# Fitting two helices to a YdhG-like protein

A tryptophan sits in a loop near the end of the target's chain, offering its broad indole ring to a binder. The target is a YdhG-like domain-containing protein from Bacillota, and the site also takes in several strands, a second tryptophan and a pair of neighbouring lysines.

Target sequence: METLEDFLTKIDDPQNRMRTEEIFAWVMKEFPTLEPKIAWNQPMFSDHGTYIIGFSVSKKHLAVSPEGAGITHFTDAIAEAGYDHTKLLVRIPWNGPVDFELLRKMIAFNISDKANCETFWRK

The starting design is a 64-residue minibinder that meets this surface with two helices.

Starting sequence: GISPTKLYFKYIDPLKKILVPIFLELARKGKYRGKSEQEKKNIVEEIVDDLIEQLFSVVYDLLN

In silico complex, binder last:
Amino acid sequence: METLEDFLTKIDDPQNRMRTEEIFAWVMKEFPTLEPKIAWNQPMFSDHGTYIIGFSVSKKHLAVSPEGAGITHFTDAIAEAGYDHTKLLVRIPWNGPVDFELLRKMIAFNISDKANCETFWRK
Amino acid sequence: GISPTKLYFKYIDPLKKILVPIFLELARKGKYRGKSEQEKKNIVEEIVDDLIEQLFSVVYDLLN
């Protein structure tokens, strides 16, 4: 698996596939400097060699990780969007709306917060 | 320092691809054998998602 398109073909549910494709297209349009990457068959977006946001498909939701610092920073906004979260993941239910403003804030925060980051992952 | 996010994507999330086929075979031989293949897959994927979440919670606690 080498591309976002390859990843999308492996999403069995057509509506979930279309939603995920829409989210990826939105990310690239709103943040054209992000570089898509596949690691361990999982889609990620990076900026200047550092991880910004990544995705994983689950049965009931799309899991989104802005790293732990992103979760901590946006805990209230995640709750206001109506999403559950773990220490690392925001869960966007397939059967509910996508909060694109939350996604924008998490991505923009990580681009700014990691501007001088020299490693792919936060420590 | 170990990145918990790297650990999740590298080691924990990929277990879905290993566990789903195993659990699906069990579902075919057990109490779900009368369900359609799609129904079995849906049930198994939810079970595996829950298990992966529990596993990562333990791993996170051990790391932190």

All structures and binding outcomes here are computer predictions, not measurements. Mutations are always in the binder, and each mutant is compared with the baseline, the best design up to that point.

## Helix 2 and the target's charged residues

What does Lys6Ala/Gln54Arg/Ser57Asp do? It gives a better predicted binder, which becomes the baseline. In helix 1, Ala6 touches the target's Trp40 and Trp121, just as lysine does. In helix 2, two previously unengaged positions find partners: Arg54 forms a salt bridge with target Asp84, despite the like charge of target Arg91 nearby, and Asp57 hydrogen bonds to the backbone of target Lys87. This wider footprint may explain the gain, though no mutation is tested alone.

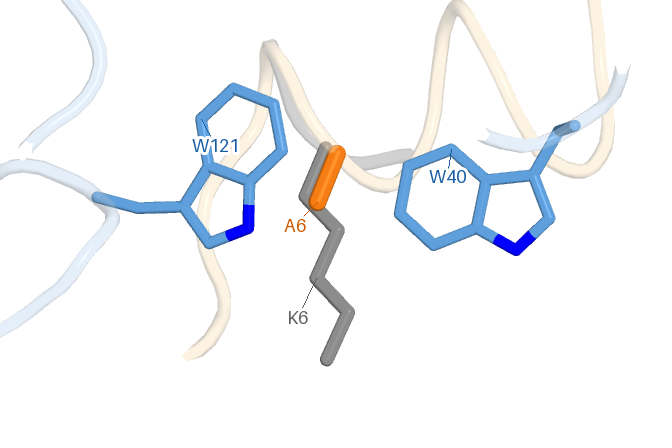
Lys6Ala, with the old side chain in gray, the new one in orange, and target Trp40 and Trp121 in blue. Here and below, any dashes link polar atoms that lie close in one sampled model; the discussion ignores those that don't recur across predictions.

How does Asn42Asp/Asp49Leu fare? This mutant is a better predicted binder and is carried forward. Asp42 turns a hydrogen bond with target Lys59 into a salt bridge. Leu49 still rests against target Ser58, but its hydrocarbon side chain cannot keep aspartate's hydrogen bond to the target's Lys59 backbone. The new charge pair may outweigh that loss.

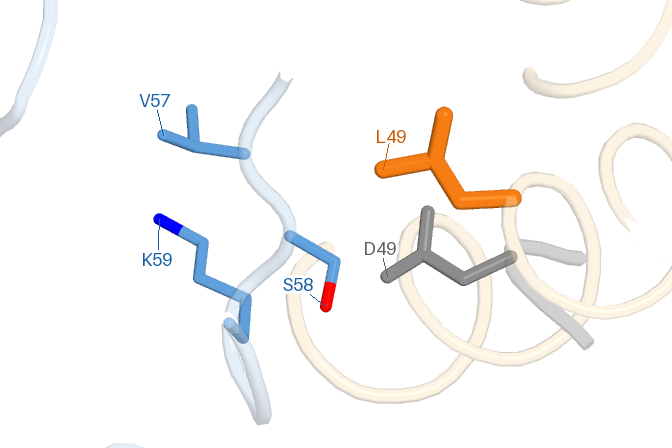
Asp49Leu beside target Val57, Ser58 and Lys59.

## Along the target's strands

What comes of Ile12Arg/Glu45Asp/Leu49Asp? The result is a better predicted binder and the new baseline. Where Ile12 in helix 1 leans on target Gln42, arginine hydrogen bonds to target Ser58 and the Val57 backbone. Asp45 makes firmer contact with target Lys59 than glutamate does, and the restored Asp49 regains its bond to that lysine's backbone. Polar partners seem to suit this stretch, although the binder's Glu46 gives up hydrogen bonds there.

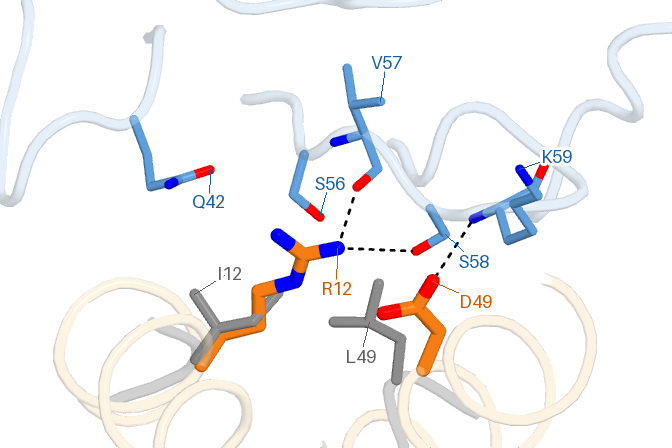
Ile12Arg and Leu49Asp with target Gln42, Ser56, Val57, Ser58 and Lys59.

What happens with Phe9Arg/Glu53Asp/Arg54Pro? It is a far poorer predicted binder, so the baseline stays. Phe9 nestles among target residues including Trp40, Met44, Tyr51 and Phe55. Arginine finds backbone hydrogen bonds there, but brings a charge into largely nonpolar surroundings. The shorter Asp53 keeps the salt bridge to target Arg91 while losing target Ser58 and His61. Pro54 drops the bridge to target Asp84 and may distort helix 2. Any of these could contribute.

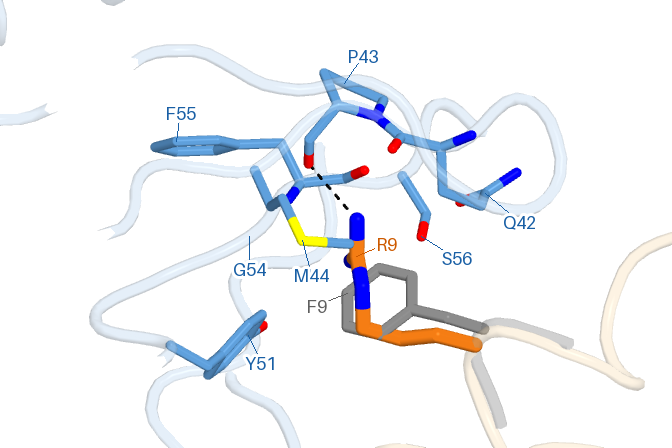
Phe9Arg among target Gln42, Pro43, Met44, Tyr51, Gly54 and Phe55.

## Beside the target's tryptophans

Does Ala6Thr/Asp49Gln change the picture? It makes a much poorer predicted binder and is set aside. Thr6 still touches both target tryptophans and adds a hydrogen bond to Trp121, while Gln49 keeps aspartate's contacts with target Ser58 and Lys59. The binder's Arg12 loses its bond to Ser58 and its Asp45 leaves Lys59, but the contacts do not readily explain so large a drop.

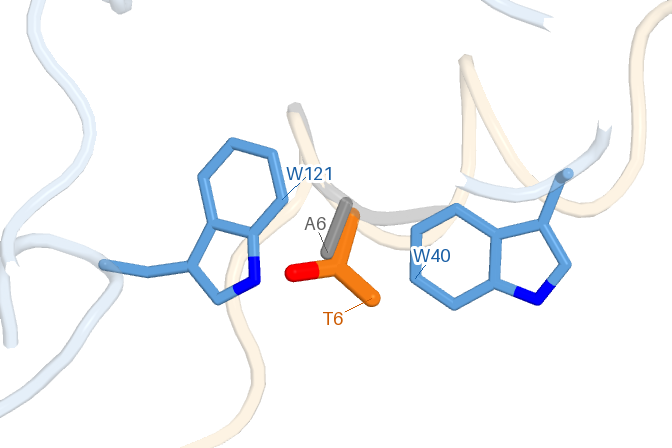
Ala6Thr next to target Trp40 and Trp121.

What about Ala6Lys/Asp45Glu, which restores two starting residues? Predicted binding is about the same, and the baseline is retained. Lys6 meets the same target tryptophans as alanine, and Glu45 only grazes target Lys59. Unless their effects cancel, these two positions probably contribute little to the earlier gains.

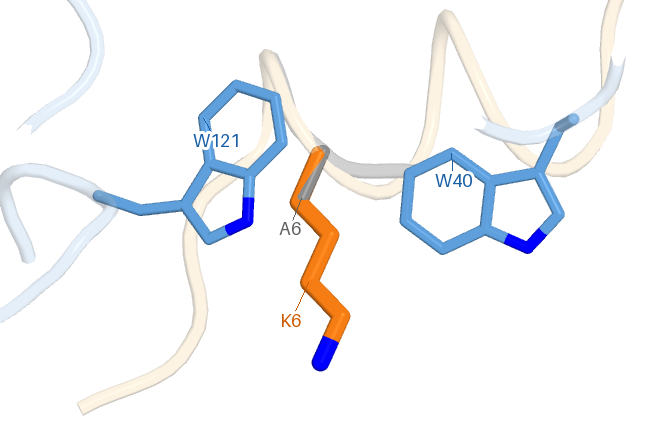
Ala6Lys with target Trp40 and Trp121.

Where does Thr5Arg/Asp42Trp/Asp57Asn lead? To a far poorer predicted binder, which is dropped. Thr5 fits against the target's Tyr51, Glu67 and Trp121, whereas the longer arginine leaves the first two for target Ser65, Leu88 and Leu89. Trp42 touches target Lys59 but cannot form a salt bridge. Asn57 keeps the backbone bond to target Lys87 and loses contact with Thr86. Both the lost negative charges and the altered fit at position 5 are plausible costs.

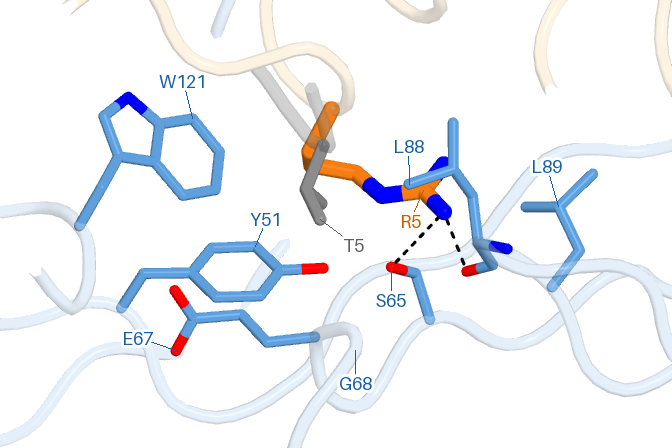
Thr5Arg among target Tyr51, Ser65, Glu67, Leu88, Leu89 and Trp121.

## The start of helix 1 and the acidic face of helix 2

How does Thr5Gly/Lys10Gly/Glu53Gln compare? It is a much poorer predicted binder and goes no further. Gly5 loses threonine's contacts with target Tyr51 and Glu67, and Gly10 scarcely reaches target Trp40. Glycine's flexibility may also loosen the helix. Gln53 still hydrogen bonds to target Ser58 and His61, but offers target Arg91 a neutral hydrogen bond in place of a salt bridge.

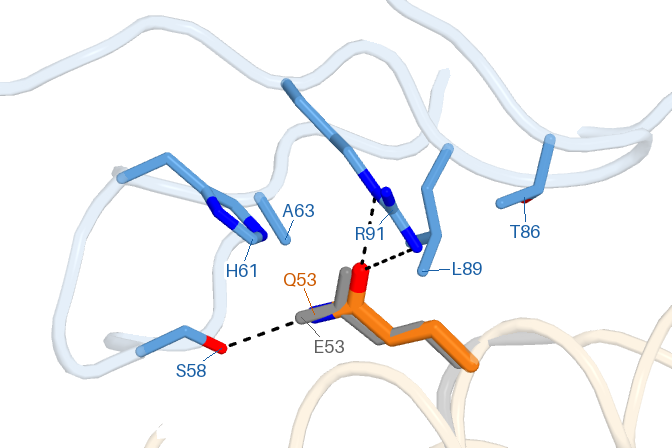
Glu53Gln with target Ser58, His61, Leu89 and Arg91.

What is the effect of Pro4Val/Asp45Thr/Glu46Asp? The mutant is a comparable predicted binder, and the baseline stands. Valine takes over proline's contact with target Leu88. Thr45 only brushes target Lys59, while Asp46 gains a salt bridge with target Lys60. These positions may be tolerant, or small gains and losses may balance.

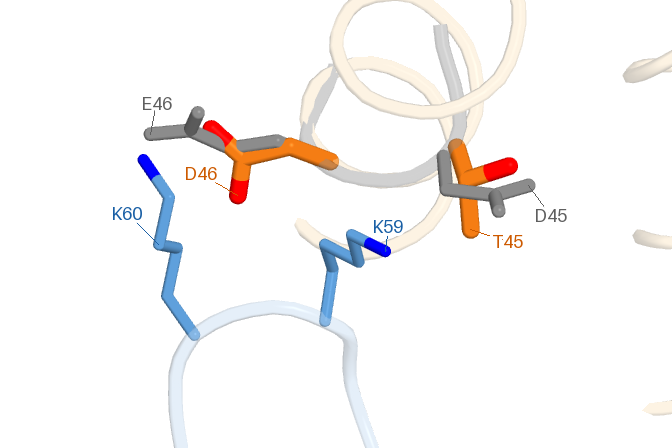
Glu46Asp and Asp45Thr beside target Lys59 and Lys60.

And Thr5Asn/Asp42Arg/Asp49Ser? This is a poorer predicted binder and is not kept. Asn5 trades contact with target Tyr51 for a hydrogen bond to target Ser65. Arg42 reverses the charge that pairs with target Lys59 and finds no stable partner, while Ser49 loses the bond to that lysine's backbone. A looser hold on the lysine loop is one likely cause.

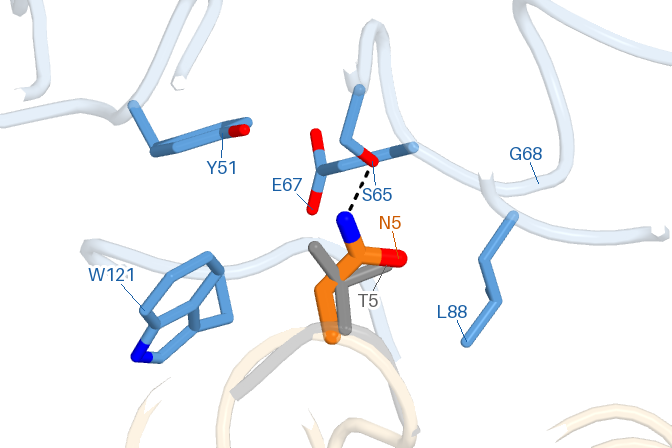
Thr5Asn near target Tyr51, Ser65, Glu67 and Trp121.

What follows from Glu53Arg/Phe56Leu? A far poorer predicted binder, leaving the baseline in place. Glu53 links the target's Ser58, His61 and Arg91. Arginine gives up those bonds and puts a positive charge beside Arg91, although it does bridge to target Asp84. Leu56 makes fuller contact with target Leu88 than phenylalanine does, so the charge reversal is the more natural suspect, though it is not isolated.

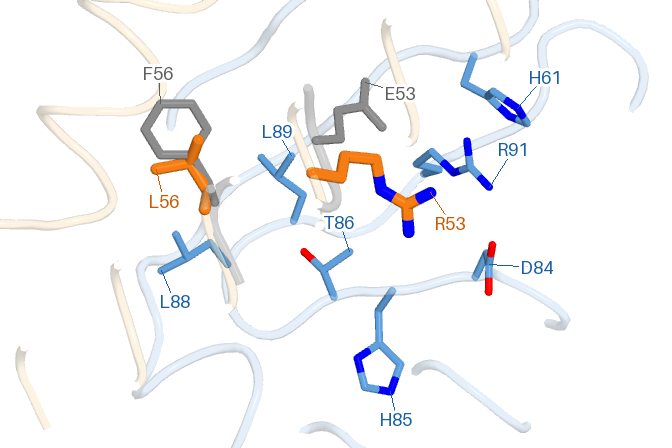
Glu53Arg and Phe56Leu with target His61, Asp84, Thr86, Leu88 and Arg91.

How does Ala6Trp/Glu46Asp/Asp49Gln turn out? It is a poorer predicted binder and is discarded. Trp6 keeps alanine's contacts with the target tryptophans, Asp46 adds a salt bridge to target Lys60, and Gln49 preserves the backbone bond to target Lys59. These contacts leave the decline unexplained. Both mutants with Gln49 fall behind, but both also alter position 6.

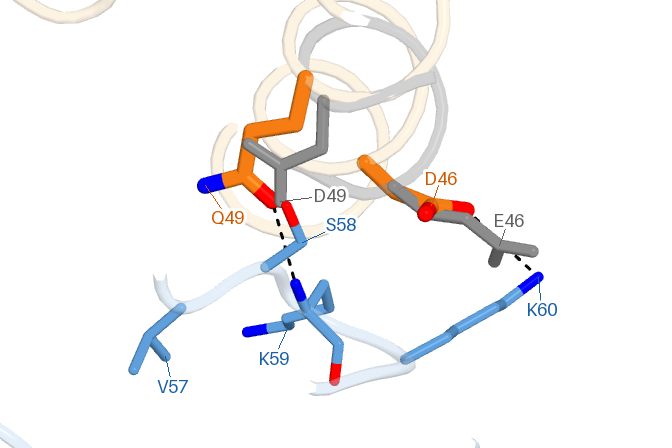
Glu46Asp and Asp49Gln along target Val57, Ser58, Lys59 and Lys60.

## The contact face of helix 1

What does Thr5Gln/Phe9Gln/Asp49Thr bring? It yields a much poorer predicted binder, and the baseline holds. Gln5 retains threonine's partners and adds a bond to target Ser65. Gln9 hydrogen bonds to target Tyr51 but lacks the ring's contacts with target Gln42, Gly54, Phe55 and Ser65. Thr49 loses the backbone bond to target Lys59. As with Arg9, new hydrogen bonds may be a weak substitute for aromatic packing, though other mutations accompany both.

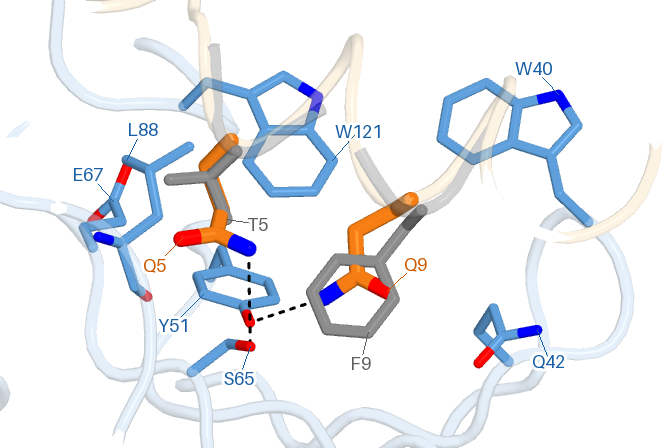
Phe9Gln and Thr5Gln among target Trp40, Gln42, Tyr51, Ser65, Glu67 and Trp121.

Does Lys10Arg/Asp13Gly/Asp45Gln shift the prediction? It is about as good a predicted binder as the baseline, which remains. Arg10 lies against target Trp40 as lysine does, Gly13 loses a hydrogen bond to target Gln42, and Gln45 only skims target Lys59. The lost contacts appear dispensable in this combination.

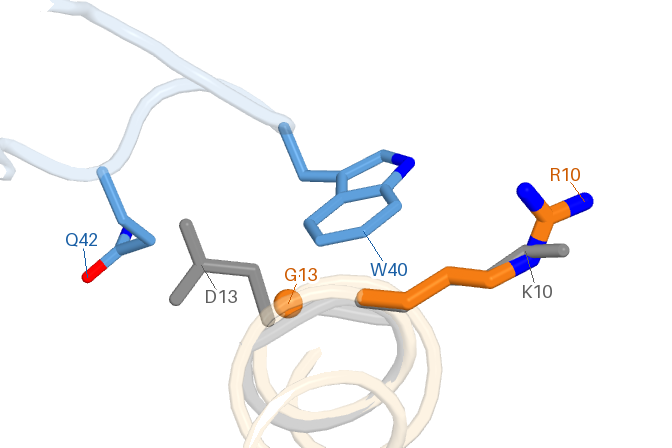
Lys10Arg and Asp13Gly beside target Trp40 and Gln42.

## Around the target's Arg91

What happens with Asp42Glu/Arg54His? Predicted binding is essentially unchanged, and neither mutation is adopted. Glu42 preserves the salt bridge to target Lys59. His54 gives up the bridge to target Asp84, but touches target Thr86 and hydrogen bonds to Arg91. Losing an attraction while easing a repulsion could be an even trade.

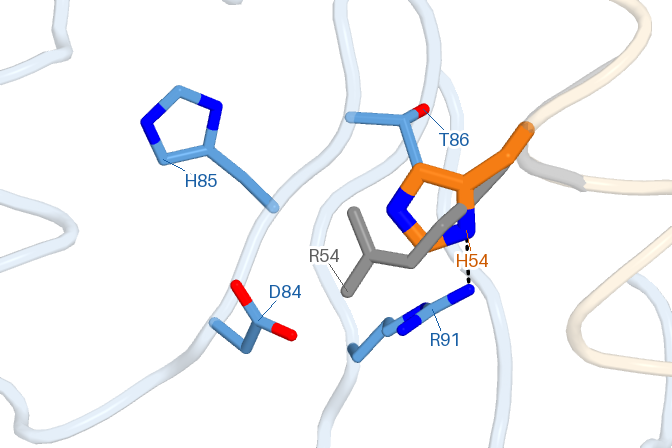
Arg54His with target Asp84, His85, Thr86 and Arg91.

How does Asp49His/Asp50Gln/Glu53Leu fare? It comes out a poorer predicted binder and is left behind. His49 loses the backbone bond to target Lys59. Gln50 and Leu53 each surrender a salt bridge to target Arg91, and leucine cannot hydrogen bond to target Ser58 or His61. The result fits a preference for acidic partners along this basic surface.

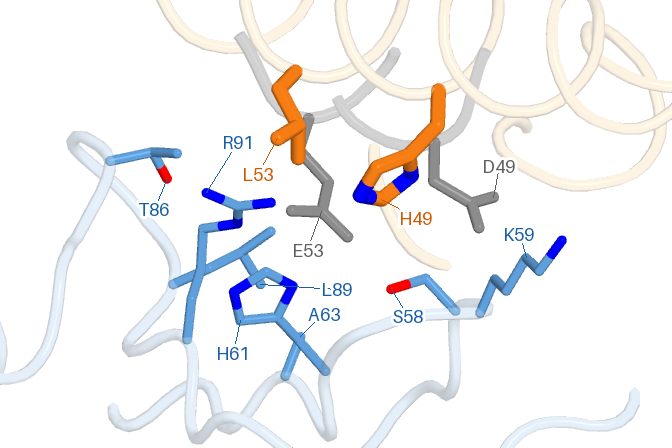
Glu53Leu and Asp49His near target Ser58, Lys59, His61, Thr86 and Arg91.

## The target's tryptophans and leucines

What comes of Thr5Tyr/Ala6Phe/Leu24Lys? The mutant is a poorer predicted binder, so the baseline continues. Tyr5 leaves target Tyr51, reaching target Leu88 and the Gly68 backbone. Phe6 keeps both tryptophan contacts, and position 24 has no lasting contact with the target before or after. The binder's Phe9 loses touch with target Trp40 and Phe55, suggesting that the added rings disturb how helix 1 sits.

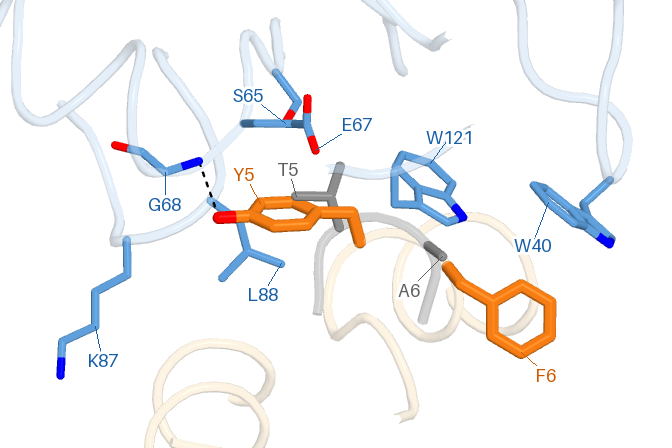
Thr5Tyr and Ala6Phe among target Trp40, Glu67, Gly68, Leu88 and Trp121.

What does Tyr8Gln/Lys10Ile/Phe56Ile do? It produces a poorer predicted binder and is not taken up. Gln8 stays against target Leu89 but loses tyrosine's contact and hydrogen bond with target Ser56. Ile10 still meets target Trp40, and Ile56 touches target Leu88 more fully than phenylalanine. The missing tyrosine may matter, as may placing two β-branched residues in helices.

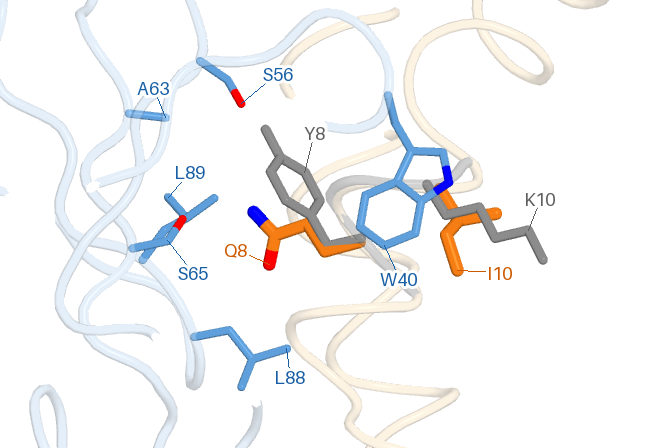
Tyr8Gln and Lys10Ile with target Trp40, Ser56, Leu88 and Leu89.

## The whole interface

The best design overall is the third mutant, which differs from the start by Lys6Ala/Ile12Arg/Asn42Asp/Glu45Asp/Gln54Arg/Ser57Asp. It is a far better predicted binder than the starting design, and its interface is modelled with confidence.

Final sequence: GISPTALYFKYRDPLKKILVPIFLELARKGKYRGKSEQEKKDIVDEIVDDLIERLFDVVYDLLN

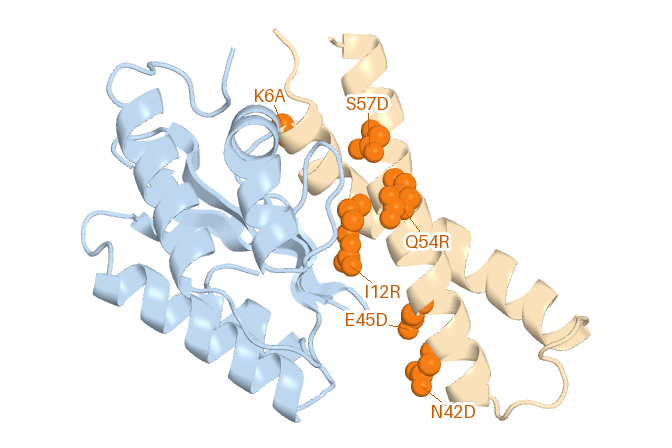
The final complex, with the target in pale blue, the binder in pale orange and the side chains that differ from the start as orange spheres.

Because every mutant combines changes, preferences at single positions are inferences. On helix 1, the predictions favor an aromatic Phe9 against the target's strands, Tyr8 reaching target Ser56, and a compact Thr5 beside target Tyr51 and Trp121. Arg12 supplies hydrogen bonds to target Val57 and Ser58. Alanine or lysine serves at position 6, whereas threonine and aromatic rings there appear only in poorer predicted binders.

On helix 2, they favor an acidic face: aspartate or glutamate at 42 for target Lys59, Asp50 and Glu53 for target Arg91, and Asp57 beside target Lys87. Glutamate at 53 combines negative charge with the reach to bond to target Ser58 and His61. Position 54 accepts arginine or histidine. Aspartate is a reasonable choice at 49, though leucine also appears in an improved mutant, and position 45 seems permissive.

The predictions argue against a polar replacement for Phe9, against enlarging or removing the side chain of Thr5, and against neutralizing or reversing the charges at binder positions 42 and 53, even when the replacement finds a new contact of its own.